A glutamine on one helix of SdpR, a transcriptional repressor from Blastopirellula, sits amid the surface that our starting nanobody is modelled to cover.

Target sequence, possibly a single domain: MSSAQDPAEIPGADACANYLKALADPHRLQIIRALQQGAMSVSDIALLLELEIANASHHLRVLYHAQIVKTHKDGKFVYYEVNPAFLKSKAASSFDFGCCQFDLRNLE

Starting nanobody: EVQLVESGGGLVQAGGSLRLSCVASGITLDRKLNAWYRQPPGNERDWVATIFAGRTHYADSVKGRFTVSRDNAKNTLYLQMNSLEPEDTATYYCWDWKHNIWGQGTLVTVSS

The predicted pose of the binder on its target:
């Protein structure tokens, strides 16, 4: 039984498929690319990607439930950030799920 | 066409200061996500600072020493670098999120 708490290990097929499903959306790819620049609230993401708040919130929830992003509070606002477990370093521009790596630096 | 042109690099003694500029054409920088990156000799490009909607974020290595800002009237992004260290030696690039474009870079050399 693989540990779901250590995504740097090689996950089973179900876990890997869940990561890929969560990323299989253009908006969610852009959200991840944006969060590499720093933590952002739902309002920040909505503004940046020109989305309605409800739409941005939905996408962030999908990423959160897949454990690709984490949250923290700063004052009244909830901020999202990339789960550090998927980064090889703080400055890394790629994600390592163990089963695969994504590089979003050249995403147009 | 969208272009970013960096300037202000040069040779500076450790402890000194420089201000880098990045002039944008073909886009407006107002309320956009822009960042500074740097590429030390022989290394990959590293993130330095980001500005978006009045919020700024900094790499731990530059926090407290560097300040990113934007002058929307001049369509220019700035990086004020204080208390420079030899480890800050790099080619500095500005970057625009929406178009995923980079300038040609400006070299900063910090000597001890």
């Amino acid at each position: 039984m693989s540990s779901a708490q250590d995504p740097a290990e090689i996950p089973g097929a179900d876990a890997c498929a869940n990561y890929l499903k969560a990323l299989a959306d253009p908006h969610r790819l852009q959200i991840i690319r944006a969060l590499q620049q720093g933590a952002m609230s739902v309002s920040d993401i909505a503004l940046l990607l020109e989305l309605e708040i409800a739409n941005a919130s939905h996408h962030l929830r999908v990423l959160y439930h897949a454990q690709i992003v984490k949250t923290h509070k700063d004052g009244k606002f909830v901020y999202y950030e990339v789960n550090p477990a998927f980064l090889k370093s703080k400055a890394a521009s790629s994600f390592d799920f163990g089963c695969c790596q994504f590089d979003l630096r050249n995403l147009e | 066409e969208v272009q970013l042109v960096e300037s202000g690099g040069g040779l500076v003694q450790a402890g000194g200061s420089l201000r880098l500029s990045c002039v944008a054409s073909g886009i407006t920088l107002d309320r956009k996500l822009n960042a500074w990156y740097r590429q030390p000799p022989g290394n990959e490009r590293d993130w330095v600072a980001t500005i978006f909607a009045g919020r700024t974020h900094y790499a731990d290595s530059v926090k407290g020493r560097f300040t990113v800002s934007r002058d929307n009237a001049k369509n220019t992004l700035y990086l004020q670098m204080n208390s420079l260290e030899p480890e800050d030696t790099a080619t500095y690039y500005c970057w625009d999120w929406k178009h995923n474009i980079w300038g040609q870079g400006t070299l900063v050399t910090v000597s001890s």

That glutamine is the target's Q37. Numbering runs sequentially along each chain, with no antibody scheme. Every structure and binding effect here is computed, not measured. Substitutions are always in the binder, and each trial is compared with the current lead, initially the starting design.

## Trial 1: Position 100

Problem: N100, in CDR3, only grazes the target's R33, R105, N106 and L107. Is N100H a gain or a loss for binding?

Solution: Seemingly neither; the prediction is a wash, and the lead stays. Histidine hydrogen-bonds to target R33 and rests against E108, but binder W97 loses its backbone hydrogen bond to R33. The changes may cancel.

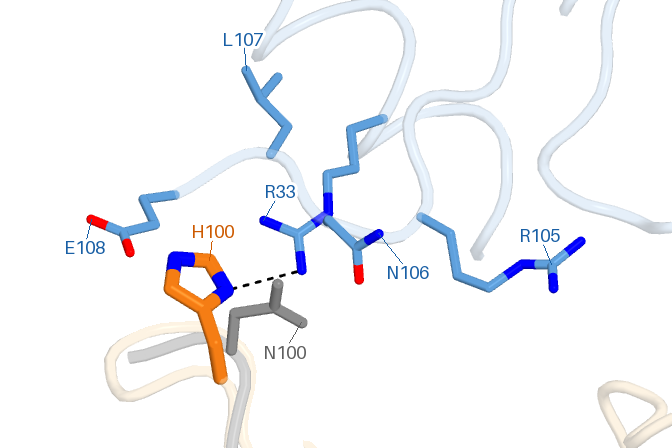
N100H near target R33 and R105 to E108, with the old side chain gray, the new one orange and target residues blue. Here and below, any dashes link polar atoms that lie close in one sampled model; only those that persist from model to model count as bonds in the text.

## Trial 2: Positions 33 and 97

Problem: L33, in CDR1, touches the target's Q37 and L48. W97, in CDR3, covers the target's Q30, R33, A34, L48 and L49. How is binding affected by L33N+W97Q?

Solution: Very negatively, the model predicts, and it finds no reliable pose. Two polar amides probably make poor cover for a leucine-rich patch, though their effects can't be separated.

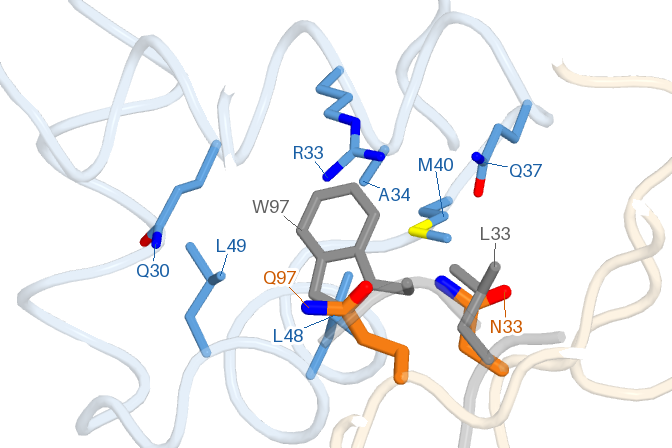
L33N+W97Q with target R33, A34, Q37, L48 and L49.

## Trial 3: Positions 55 and 97

Problem: R55, in CDR2, forms a salt bridge with target D44, while W97 lies against the target's helices. Is R55E+W97Y favourable or unfavourable?

Solution: Strongly unfavourable in the prediction, with no dependable docking. Glutamate could repel D44, and tyrosine could push a hydroxyl into nonpolar surroundings. Either might be responsible.

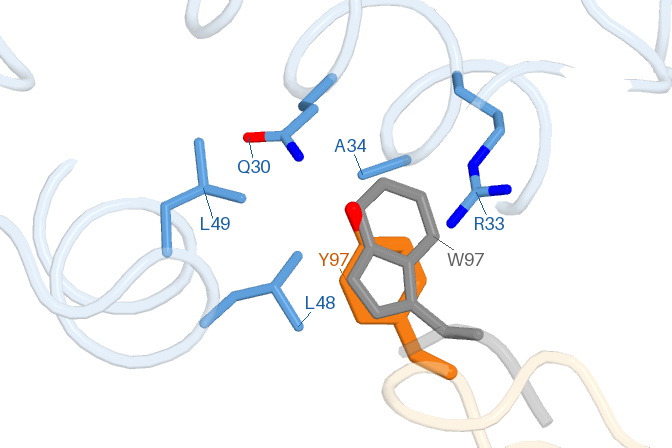
W97Y with target Q30, R33, A34, L48 and L49.

## Trial 4: Positions 33 and 55

Problem: L33 meets target Q37 and L48, and R55 pairs with target D44. What happens if we go with L33N+R55Y?

Solution: Predicted binding gets much weaker, and the binder's placement becomes uncertain. Giving up a hydrophobic side chain and a positive charge together may be too costly.

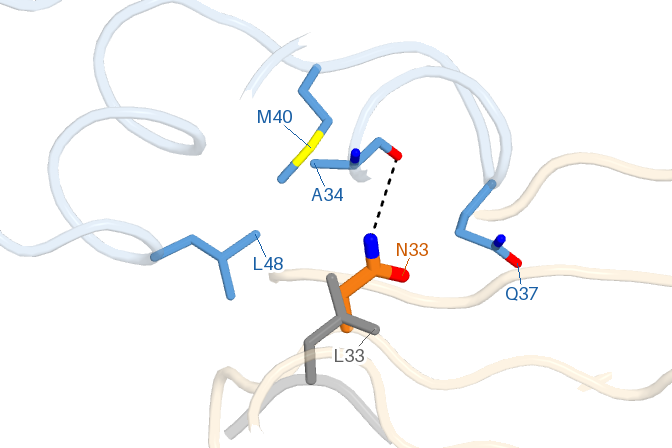
L33N with target A34, Q37, M40 and L48.

## Trial 5: Positions 50 and 55

Problem: T50, in CDR2, nestles against target Q37 and hydrogen-bonds to it, while R55 bridges to target D44. Would you call T50N+R55G a gain or a loss?

Solution: A predicted loss, without a trustworthy pose. Glycine cannot form the salt bridge, and asparagine may be too long to bond with Q37 as threonine does.

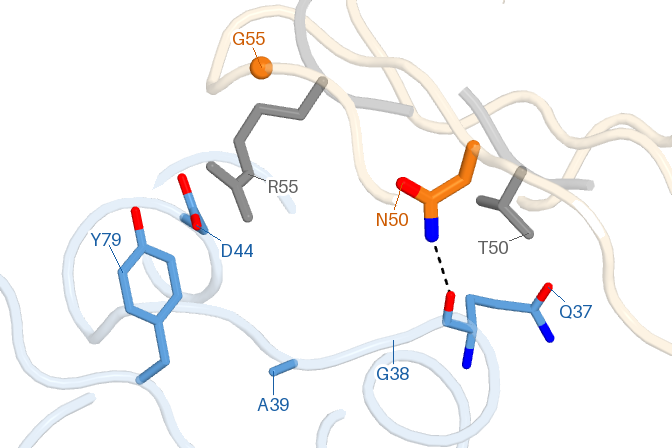
T50N+R55G with target Q37, G38, A39, D44 and Y79.

## Trial 6: Position 97

Problem: W97 touches target Q30, R33, A34, L48 and L49, and its backbone hydrogen-bonds to R33. How does W97F affect binding?

Solution: Positively, by the model's account, and this becomes the current lead. Phenylalanine gives up Q30 but keeps the rest, backbone bond included. A smaller, wholly nonpolar ring probably fits more comfortably between the target's alanine and leucines.

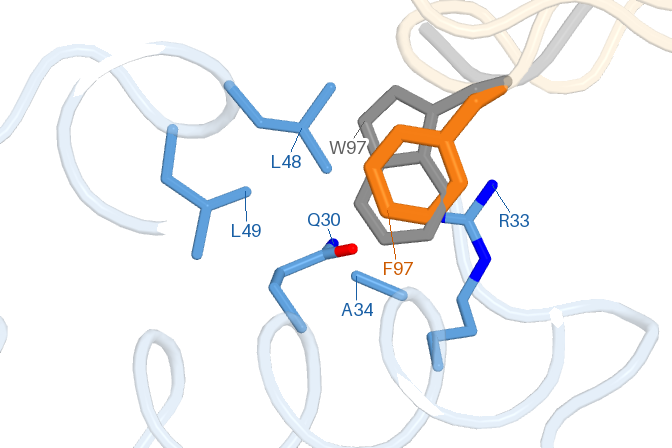
W97F with target Q30, R33, A34, L48 and L49.

## Trial 7: Positions 33 and 53

Problem: L33 sits against target Q37 and L48, and A53, in CDR2, just brushes target L47. Is L33F+A53R favourable or unfavourable?

Solution: It is predicted to be very unfavourable. Phenylalanine keeps leucine's partners and adds target A34, while arginine still only brushes L47. The contacts don't explain the drop, though the bulkier ring may crowd the interface.

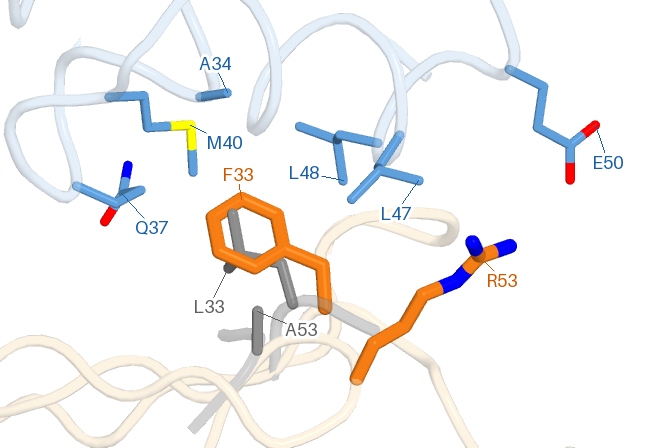
L33F+A53R with target A34, Q37, M40, L47 and L48.

## Trial 8: Positions 53 and 100

Problem: A53 skims target L47, and in the current lead N100 hydrogen-bonds to the backbone of target R105 and L107. What happens with A53I+N100L?

Solution: Modelled binding gets far weaker. Isoleucine settles on L47 and leucine on target R33 and E108, but leucine's side chain cannot hydrogen-bond. Binder F52 also loses target M40, and F97 loses its backbone bond to R33. The new packing apparently fails to repay these combined losses.

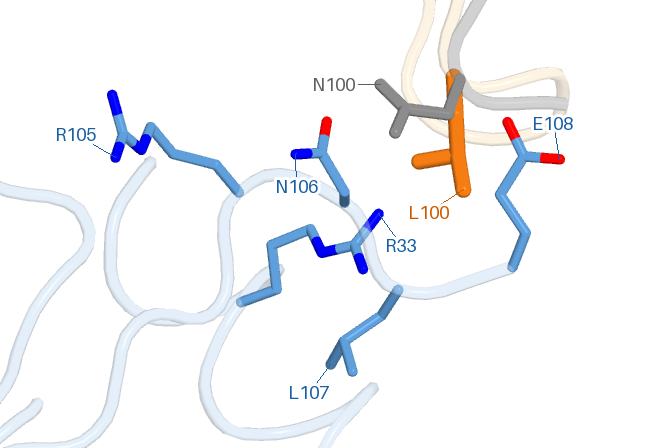
N100L with target R33 and R105 to E108.

## Trial 9: Positions 52 and 97

Problem: F52, in CDR2, contacts target M40, D44, L47 and L48, while F97 covers target R33, A34, L48 and L49. Is F52M+F97Y a gain or a loss?

Solution: A large predicted loss, with no convincing pose. Methionine lacks a flat face, and tyrosine adds a hydroxyl. Both tyrosine variants at 97 fare badly, but each carries a second substitution.

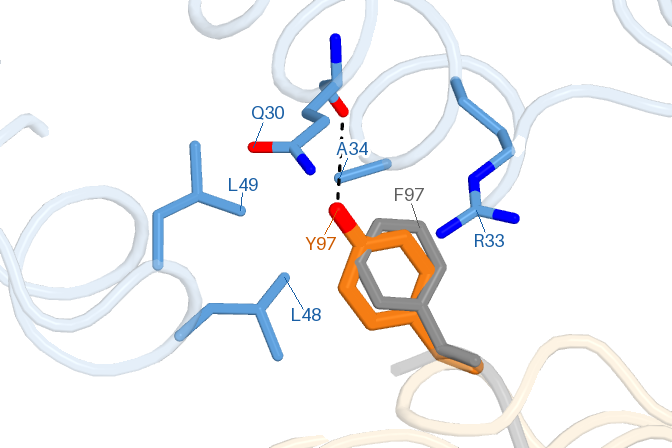
F97Y with target Q30, R33, A34, L48 and L49.

## Trial 10: Position 97

Problem: F97 lies across target R33, A34, L48 and L49. How is binding affected by F97V?

Solution: Very negatively in the model, which can no longer place the binder reliably. This substitution comes alone, so hydrophobicity appears insufficient here. Valine is probably too short to span what a ring covers.

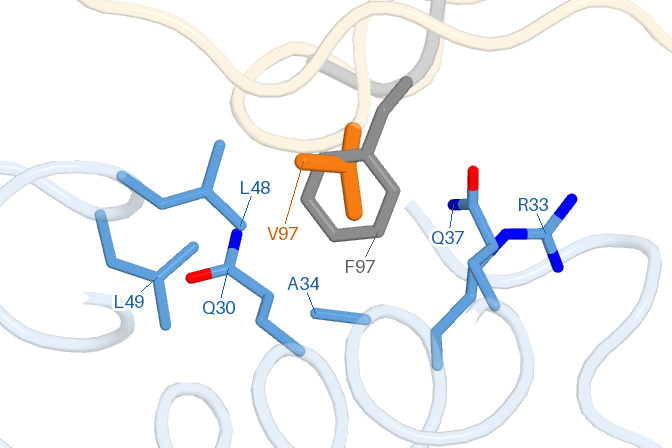
F97V with target R33, A34, Q37, L48 and L49.

## Trial 11: Positions 31 and 52

Problem: R31, in CDR1, lightly touches target L47, and F52 meets target M40, D44, L47 and L48. Is R31N+F52H favourable or unfavourable?

Solution: Unfavourable, as computed. Asparagine keeps the glancing contact, while histidine retains D44 and L48 but loses M40 and L47. The smaller, more polar ring is the likelier cause, though it isn't tested alone.

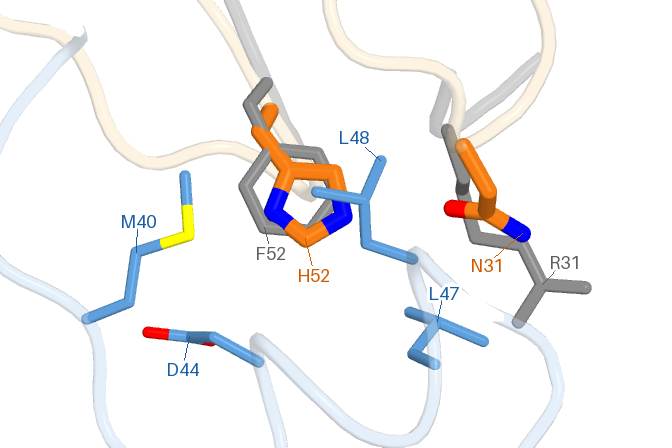
R31N+F52H with target M40, D44, L47 and L48.

## Trial 12: Position 33

Problem: L33 rests on target Q37 and L48. What happens if we go with L33V?

Solution: Binding is expected to get much weaker, and no reliable pose emerges. Valine is just one carbon smaller, but branches closer to the backbone. Together with the asparagine and phenylalanine variants, this suggests a need for leucine's particular reach and shape.

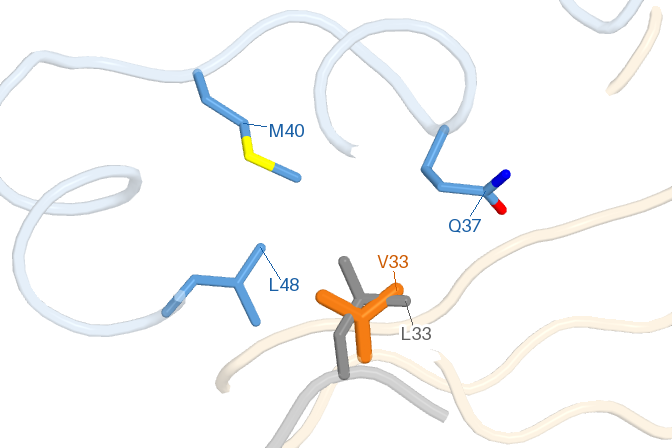
L33V with target Q37, M40 and L48.

## Trial 13: Positions 50 and 53

Problem: T50 touches and hydrogen-bonds to target Q37, while A53 barely reaches target L47. Is T50S+A53R a gain or a loss?

Solution: A predicted gain, and both substitutions join the current lead. Serine keeps threonine's contacts and also bonds to Q37's backbone, while arginine lies against L47. In the binder's framework, W47 now touches and hydrogen-bonds to Q37, and D46 meets target A91. Binder F52 loses target M40.

Removing threonine's methyl may let the binder close around Q37, but the credit belongs to the pair. Arginine's acceptability here also points to L33F as the trouble in trial 7.

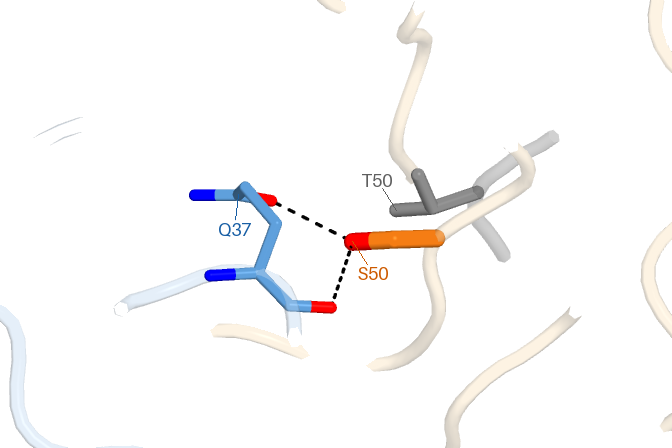
T50S with target Q37.

## Trial 14: Positions 50 and 97

Problem: S50 bonds to target Q37, backbone included, and F97 covers target R33, A34, L48 and L49. How does S50T+F97L affect binding?

Solution: Very negatively, the model says, with no dependable pose. Earlier leads dock with threonine at 50, so suspicion falls mainly on leucine, which like valine lacks a broad ring.

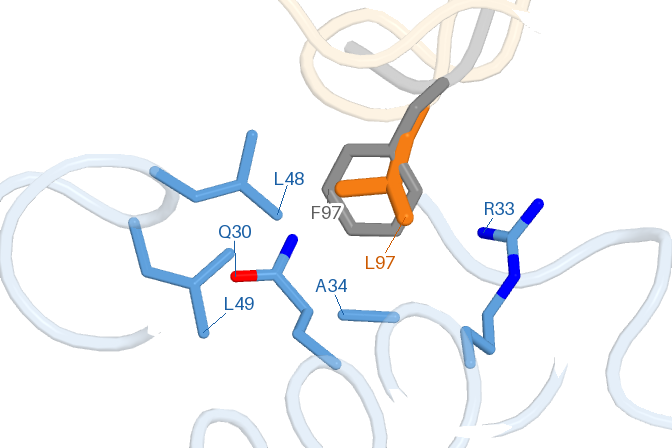
F97L with target Q30, R33, A34, L48 and L49.

## Trial 15: Positions 32 and 99

Problem: Neither K32, in CDR1, nor H99, in CDR3, keeps steady contact with the target. Is K32A+H99Y favourable or unfavourable?

Solution: Favourable in the prediction, so both enter the current lead. Neither new residue holds on to the target, although binder F52 regains target M40. The contacts offer little explanation; the pair may help shape the loops that carry L33 and F97.

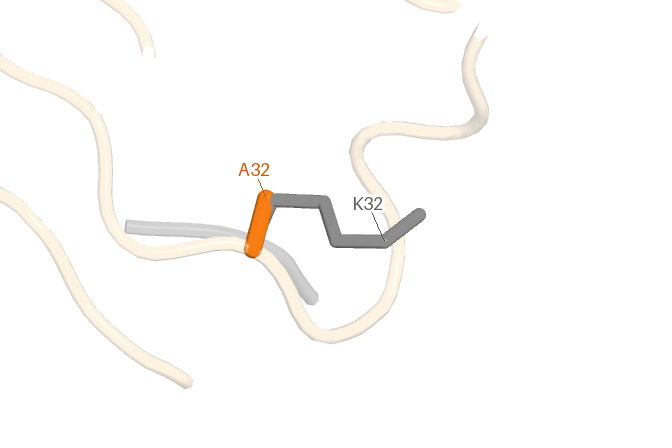
K32A, with no target residue close enough to draw.

## Trial 16: Positions 97 and 100

Problem: F97 spans target R33, A34, L48 and L49, and N100 bonds to the backbone of target R105 and L107. What happens with F97V+N100Y?

Solution: Predicted binding gets far weaker, and the docking is uncertain. F97V alone does the same in trial 10, so we learn little about tyrosine at 100.

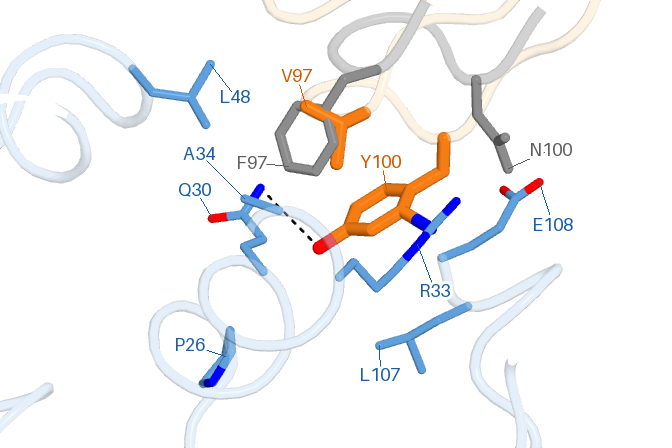
F97V+N100Y with target Q30, R33, A34, L48, L107 and E108.

## Trial 17: Positions 28 and 31

Problem: In CDR1, T28 has no lasting target contact and R31 grazes target L47. Is T28D+R31K a gain or a loss?

Solution: Seemingly neither in the model, so the lead stays. Aspartate has no steady partner, and lysine skims target L48. Both positions are probably too peripheral to matter much.

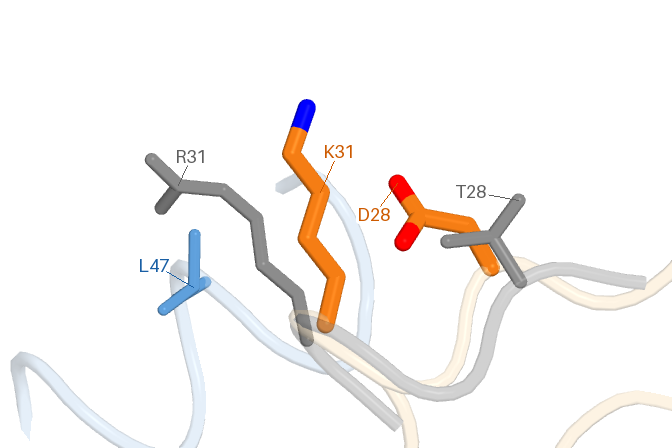
T28D+R31K with target L47.

## Trial 18: Position 53

Problem: R53 lies against target L47. How is binding affected by R53K?

Solution: It isn't, really, according to the prediction, and arginine stays. Lysine keeps L47 and adds a salt bridge to target D44. That bridge may do little more than repay the cost of shedding water from both charges.

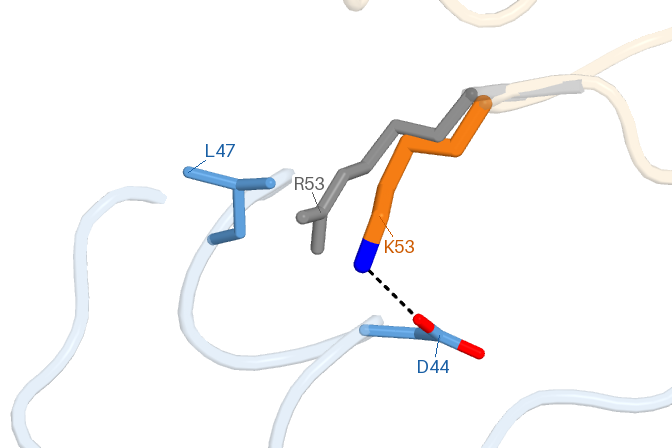
R53K with target D44 and L47.

## What this target wants

The best design is the lead from trial 15, carrying K32A+T50S+A53R+W97F+H99Y. It is predicted to bind far better than the start, with a confidently modelled interface.

Final sequence: EVQLVESGGGLVQAGGSLRLSCVASGITLDRALNAWYRQPPGNERDWVASIFRGRTHYADSVKGRFTVSRDNAKNTLYLQMNSLEPEDTATYYCWDFKYNIWGQGTLVTVSS

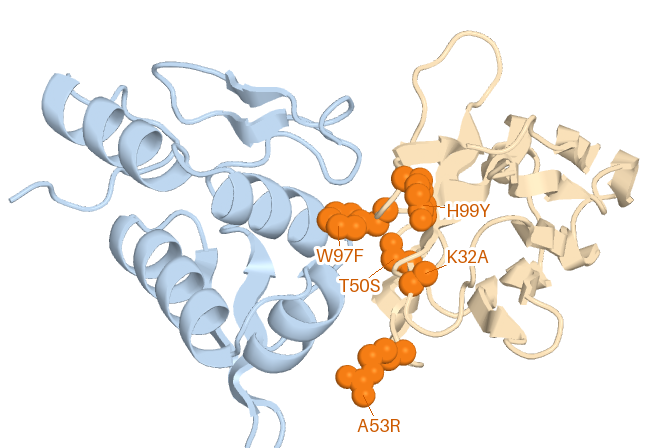
The whole final complex, with the target pale blue, the binder pale orange and side chains that differ from the start as orange spheres.

The predictions favour surrounding the target's Q37 with hydrogen-bond partners, here the binder's Y37, W47 and small S50, while binder L33 and W95 press against it. For the nonpolar patch around target L48, they favour leucine at binder position 33 and phenylalanines at 52 and 97.

At the rim, the modelled binder's N100 and H57 bond to target backbone, and its D60 pairs with target K90. Arginine and lysine serve about equally at 53. Binder R55 ends up against target Y79, so its original salt bridge seems dispensable, although every variant replacing it fares worse, always alongside another substitution. A32 and Y99 are favoured as a pair, for unclear reasons.

The clearest things to avoid are valine at 33 or 97, each a large predicted loss alone. Evidence from paired substitutions also argues against polar or bulkier residues at 33, and against polar or ringless ones at 52 and 97. At those positions, the predictions favour nonpolar side chains of closely matched size and shape.